# Substitutions in a nanobody against Sjogren's syndrome scleroderma autoantigen 1

The target was Sjogren's syndrome scleroderma autoantigen 1 from Candidatus Methanomethylicaceae.

Target sequence: MSTRDSQVKRMADLLREGATMLSQACPECKTPLFRLSSGEVICPGCNKRVVFAKPSETERVAAQAVVASGLEDVIVAKISEVQSSLQMTRDLSEIERHVGVLSSLFDLLEKVRGAKR

Starting nanobody, numbered sequentially along the chain: QVQLVESGGGLVQTGGSLRLSCAASGRTSDIDVEGWFRQAPGKEREFVSSINLSAGILFYANSVKGRFTISRDNAKNTVYLQMNSLKAEDTAVYYCAARGAERPGPDNPEVWPYWGQGTQVTVSS

In silico complex, binder last:
């Protein structure tokens, strides 16, 4: 099992537990950040809790995303759709299909966020 | 090129508080991430908390959820770790660490080139 497959499974578990994928990525490992149902933010790639310290730093990152933000928003919305379907799915083959779709969406999201640099 | 000096360790009872300090000197403009690790006897060194300076993002290990707070005084090049509600499990040598922004080469696990000497924190039950 590859490290990438392990990360995808971890993110899928977070979505299954009701976490919301944020538009921001971890500055360290580039994995999308997740807000848990508790309101806490984590990075599943680093396995750490995350706190945003300064509005000015957040504002700068958001401004850099203007050109790609429409596509990023669509990708995030599709991840949410797949998340809802995955939470209702019990069949192992359908779970694999949902995880495969999530993997592709996360790959695309990573590319979109990387292009903003 | 970067020197890190910890202070503030000591002996404290369960439920107590300590504040650790880490003063950085030398080529501090090369630092983008500063943080704290700890190592209990017979255990591996583990991450506690860090600050990514350029992104303005703070990180915490799950084990210190809500009890520890990292902060920085930019004028003094000093990072603090406020430790509240201390437990026996928090007993360890606490190390300050720092690294730059660049990670050339493959996307490998992080490497921290700068470390302090460590400061002992002992929580008696």
């Amino acid at each position: 099992m590859s490290t990438r497959d392990s990360q995808v499974k971890r993110m899928a578990d977070l979505l299954r537990e009701g976490a919301t994928m944020l538009s921001q990525a971890c500055p360290e490992c580039k994995t999308p950040l997740f807000r848990l149902s508790s309101g806490e933010v984590i990075c599943p790639g680093c396995n750490k809790r995350v706190v945003f310290a300064k509005p000015s730093e957040t504002e700068r990152v958001a401004a850099q995303a203007v050109v790609a933000s429409g596509l990023e928003d669509v990708i995030v919305a599709k991840i949410s759709e797949v998340q809802s379907s995955l939470q209702m799915t019990r069949d192992l083959s359908e779970i694999e299909r949902h995880v495969g779709v999530l993997s592709s969406l996360f790959d695309l999201l990573e590319k979109v966020r990387g292009a903003k640099r | 090129q970067v020197q890190l000096v910890e202070s503030g360790g000591g002996l404290v009872q369960t439920g107590g508080s300590l504040r650790l300090s880490c003063a950085a000197s030398g080529r501090t403009s090369d630092i983008d991430v500063e943080g704290w690790f700890r190592q209990a006897p017979g255990k591996e060194r583990e991450f506690v908390s860090s600050i990514n300076l350029s992104a303005g993002i703070l990180f915490y290990a799950n084990s210190v959820k809500g009890r520890f707070t990292i902060s920085r005084d930019n004028a003094k090049n000093t990072v603090y770790l406020q430790m509240n509600s201390l437990k026996a499990e928090d007993t360890a040598v606490y190390y300050c660490a720092a690294r730059g922004a660049e990670r050339p080469g493959p996307d490998n696990p992080e490497v921290w080139p700068y470390w302090g000497q460590g400061t002992q924190v002992t929580v008696s039950s």

All structures and binding outcomes described here were computed, and none was measured.

## S54W

S54W, in CDR2, was predicted to weaken affinity for the target. Neither the starting design nor this candidate had a reliable pose, so no contact could explain the cost of the bulky tryptophan. The serine was retained.

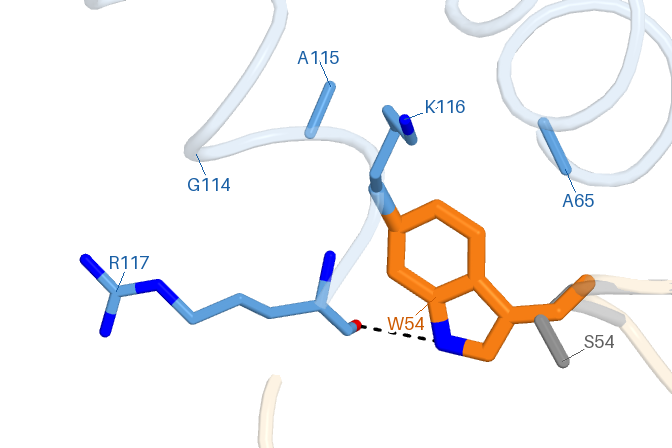
S54W near target A65 and G114 to R117, with the old side chain in gray, the new one in orange and target residues in blue. Throughout, dashed lines are the polar contacts of just the one model drawn; the description keeps to bonds found in a majority of the models.

## E110V

The CDR3 candidate E110V was classed as neutral for predicted affinity. Replacing an acid with a small hydrophobic side chain left the pose just as uncertain, and the substitution was dropped.

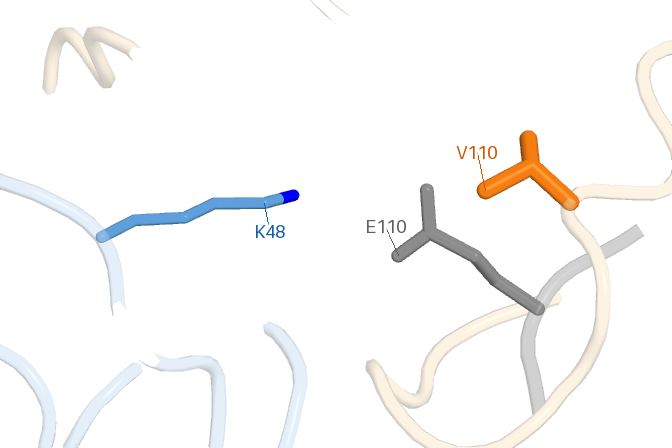
E110V, with target K48.

## P106I

Modelled binding moved upward after P106I, also in CDR3. A credible pose emerged, with the new isoleucine packed against E28 in a target loop. Isoleucine may have covered the nonpolar stem of that glutamate, and removing proline may have let CDR3 adjust its backbone. This candidate became the best design so far.

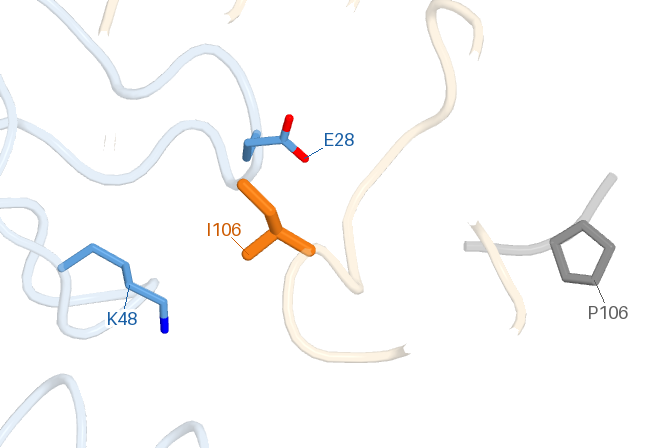
P106I, with target E28 and K48.

## G56I/L58S/P104I

G56I/L58S/P104I was predicted to weaken affinity sharply, and the pose became unreliable. In CDR2, G56 and L58 had formed backbone hydrogen bonds with target A53 and V51, respectively, and L58 had also packed on V51. In CDR3, P104 had only grazed target E28. A branched residue in place of glycine could have strained the backbone pairing, and serine offered little nonpolar surface, but the effects could not be separated. All three substitutions were discarded.

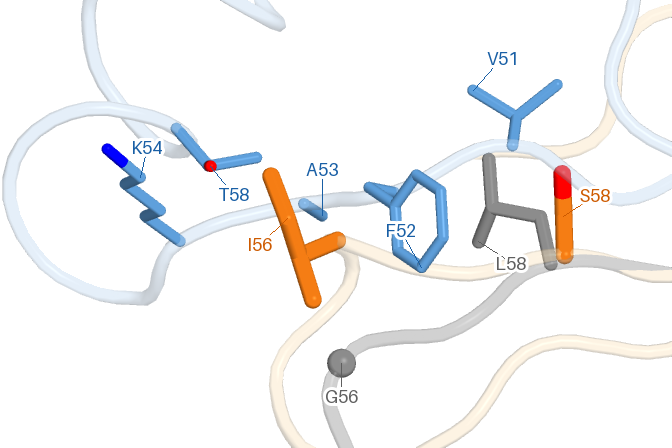
G56I and L58S, with target V51 to K54 and T58.

## G100S

G100S, in CDR3, was classed as reducing predicted affinity and was not kept. The glycine had no persistent target contact, so the contacts did not explain why the candidate lacked a dependable pose.

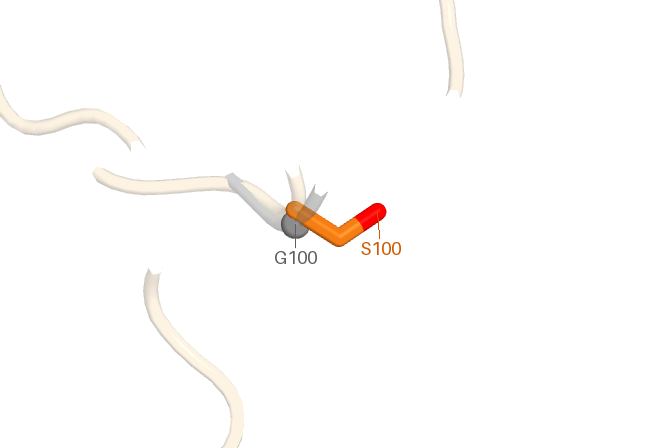
G100S, with no target residue near enough to be drawn.

## L58D

After L58D, modelled binding fell far below that of the best design so far, and no convincing pose remained. Leucine had both hydrogen bonded through its backbone to target V51 and packed against it. Aspartate suits strand pairing poorly and would put a charge beside that valine. This single substitution suggested that position 58 needed a hydrophobic side chain, and leucine stayed.

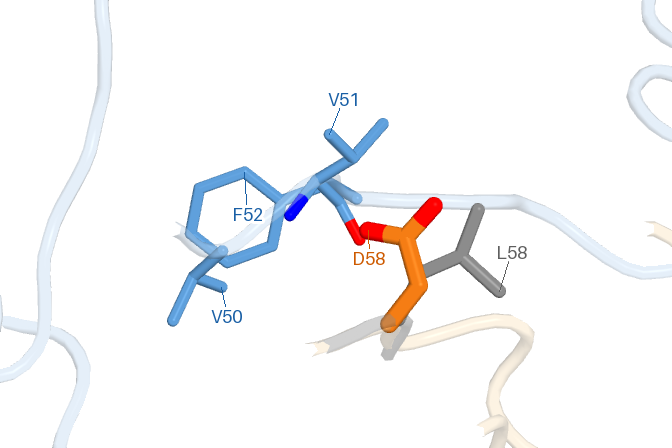
L58D, with target V50, V51 and F52.

## S54L/P109L

S54L/P109L was predicted to improve affinity. Neither original residue had a lasting target contact. Afterwards, L54 in CDR2 brushed target R60 and V61, while L109 in CDR3 still made no steady contact. The pose shifted, however: binder G105 gained a backbone hydrogen bond to target E28, and I106 packed on target C46. The benefit may have come from this better seating of CDR3, although neither substitution could be credited alone. Both were carried forward.

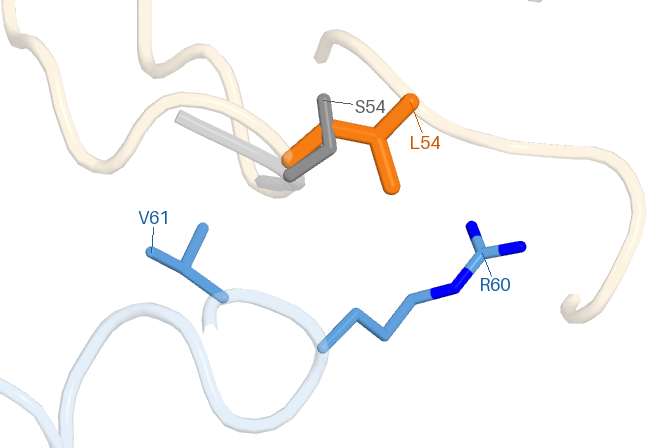
S54L, with target R60 and V61.

## I57M

I57M, in CDR2, was classed as enhancing predicted affinity. Isoleucine had packed on target P27 and F52. Methionine kept those partners and also reached Q24, L33 and V50. Its longer, flexible side chain probably fitted more fully into this largely hydrophobic patch, where the target's loops met its strand. The candidate became the best design so far.

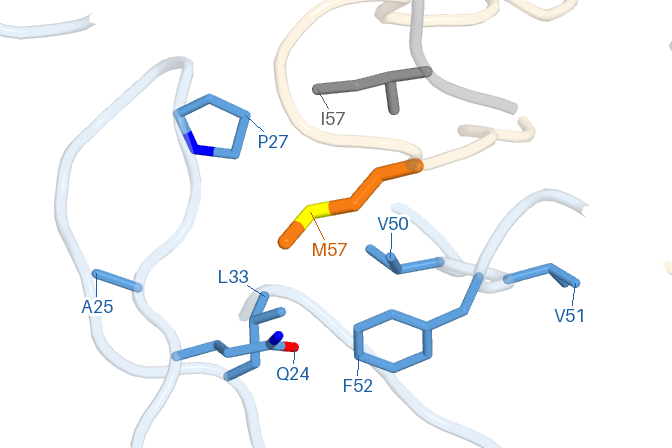
I57M, with target Q24, A25, P27, L33 and V50 to F52.

## N52D

Modelled binding moved neither up nor down appreciably after N52D. The CDR2 asparagine had lightly touched target P27, E28 and T58. Aspartate placed a negative charge near E28, and binder Y60 lost its packing on target R49. Both effects looked unfavorable but carried no evident cost. The candidate was not adopted.

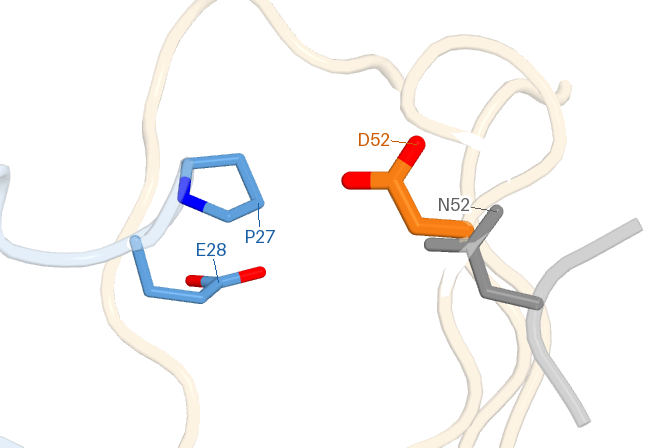
N52D, with target P27 and E28.

## E110G

E110G was predicted to leave affinity about as it was. Neither residue at this CDR3 position contacted the target consistently. Elsewhere, binder D30 gained a salt bridge to target R117 without apparent benefit. The best design so far was unchanged.

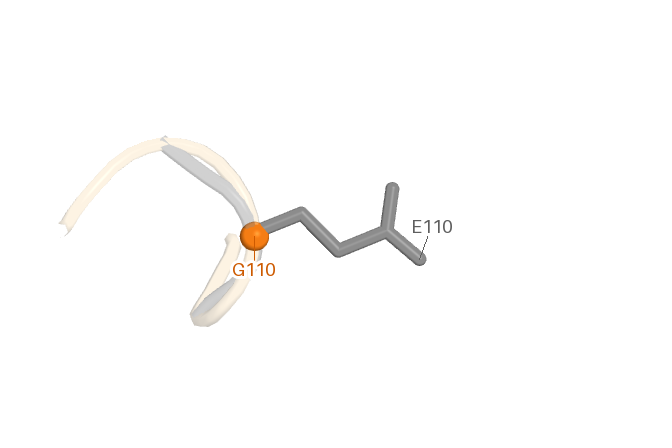
E110G, with no target residue in drawing range.

## M57S/L58S/R99K

M57S/L58S/R99K was classed as strongly reducing predicted affinity, and it had no reliable pose. M57 had packed into the patch around target P27 and F52, L58 had lain against V51 and A53, and R99 in CDR3 had formed a salt bridge with E28. The serines removed much of the hydrophobic surface of CDR2, a plausible cause given the result for L58D. Lysine preserved the positive charge, but its own effect was unknown. None was kept.

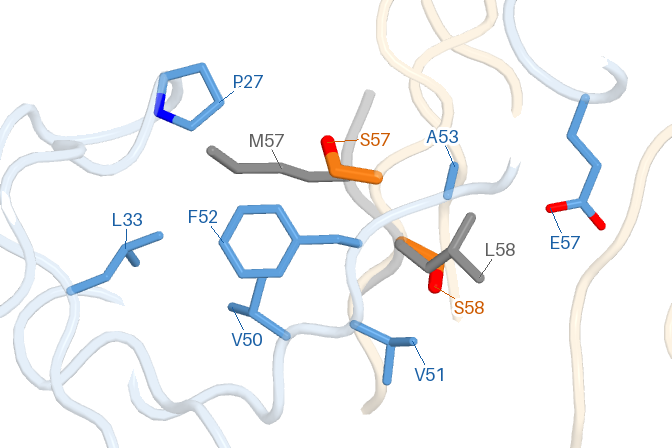
M57S and L58S, with target P27, L33, V50 to A53 and E57.

## G100S with L54, M57 and L109 present

In this background, modelled binding after G100S stayed about level with the best design so far. Neither glycine nor serine made a steady target contact. The interface may by then have been secure enough to tolerate a substitution that had earlier been unfavorable. Glycine was retained.

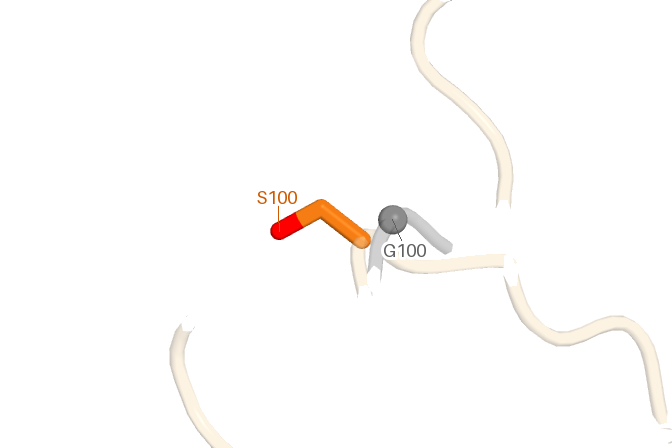
G100S, with no target residue close enough to show.

## L53A/D107Y

L53A/D107Y was predicted to weaken affinity greatly, leaving the pose uncertain. L53 in CDR2 had packed on T58 in a target helix, and D107 in CDR3 had formed a salt bridge with K48 on the target strand. Alanine shortened the first side chain, and tyrosine removed the charge from the second. Either loss could have been responsible, and the pair was discarded.

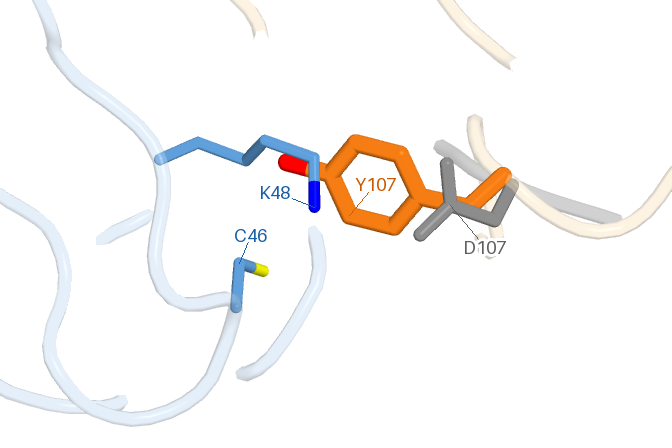
D107Y, with target C46 and K48.

## I51D

I51D, in CDR2, was classed as neutral for predicted affinity. Isoleucine had packed on target E57, whereas aspartate made no lasting contact, which suggested that this packing contributed little. The substitution was not carried forward.

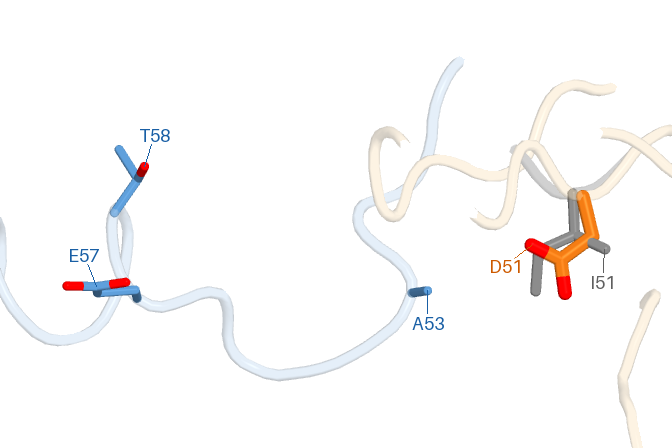
I51D, with target A53, E57 and T58.

## E34Y/N52D/E110G

Modelled binding moved upward after E34Y/N52D/E110G, and all three substitutions were kept. Position 34 in CDR1 and position 110 had no steady target contact before or after, and D52 again lay near the like charge of target E28. Binder R72, in the framework, gained hydrogen bonds to the backbone of target E57 and E59. Since N52D and E110G had each been neutral alone, the gain probably depended on E34Y or on the combination. Any such effect appeared indirect, and E34Y was never tested alone.

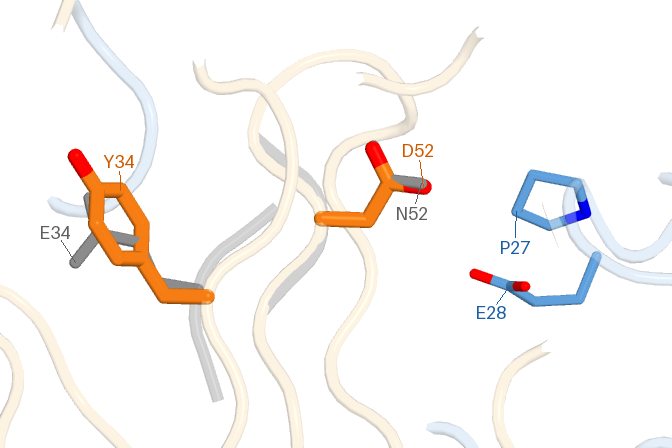
N52D and E34Y, with target P27 and E28.

## The resulting design

The best design overall carried E34Y/N52D/S54L/I57M/P106I/P109L/E110G. Its predicted binding was far better than that of the starting nanobody, and its interface was modelled with confidence.

Final sequence: QVQLVESGGGLVQTGGSLRLSCAASGRTSDIDVYGWFRQAPGKEREFVSSIDLLAGMLFYANSVKGRFTISRDNAKNTVYLQMNSLKAEDTAVYYCAARGAERPGIDNLGVWPYWGQGTQVTVSS

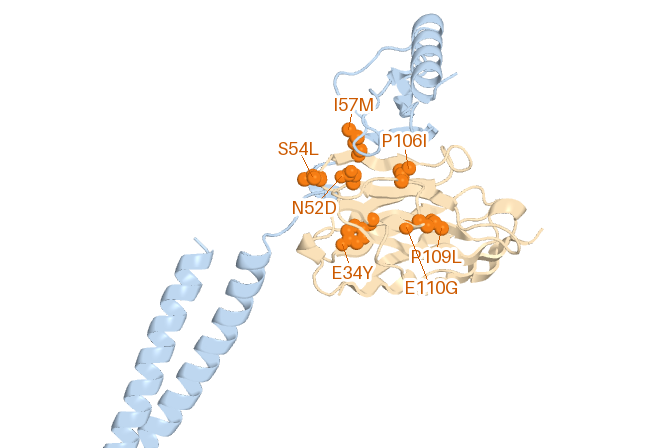
The whole final complex, with the target in pale blue, the binder in pale orange and side chains that differ from the start as orange spheres.

## What the target wants from a binder

The predictions favored a binder that paired its backbone with the target strand and covered the neighboring hydrophobic surface. Binder G56, L58 and Y60 hydrogen bonded to the backbones of target A53, V51 and R49, respectively. The clearest side-chain preferences were for leucine over aspartate at 58, against V51, and for long, flexible methionine at 57, against P27, L33, V50 and F52. The aromatic binder F59 extended this cover over target C26, P27 and V50.

In CDR3, the predictions favored isoleucine over proline at 106, where it ultimately packed on target E28, C46 and K48. Complementary charges flanked it, with binder R99 paired to E28 and D107 to K48. At another edge, binder L53 packed on target T58 and R60, D32 formed a salt bridge with R60, and R72 and N74 hydrogen bonded to the target backbone nearby. These supporting contacts were not tested individually.

The predictions argued against a small polar or acidic residue at 58. Less certainly, because the substitutions came in groups, they argued against shrinking residues 53 or 57, replacing G56 with a bulky residue, or removing the charge at 107. Positions 51, 52 and 110 tolerated the substitutions tried. Some favored combinations included residues with little or no target contact, so direct contacts were an incomplete guide to predicted affinity.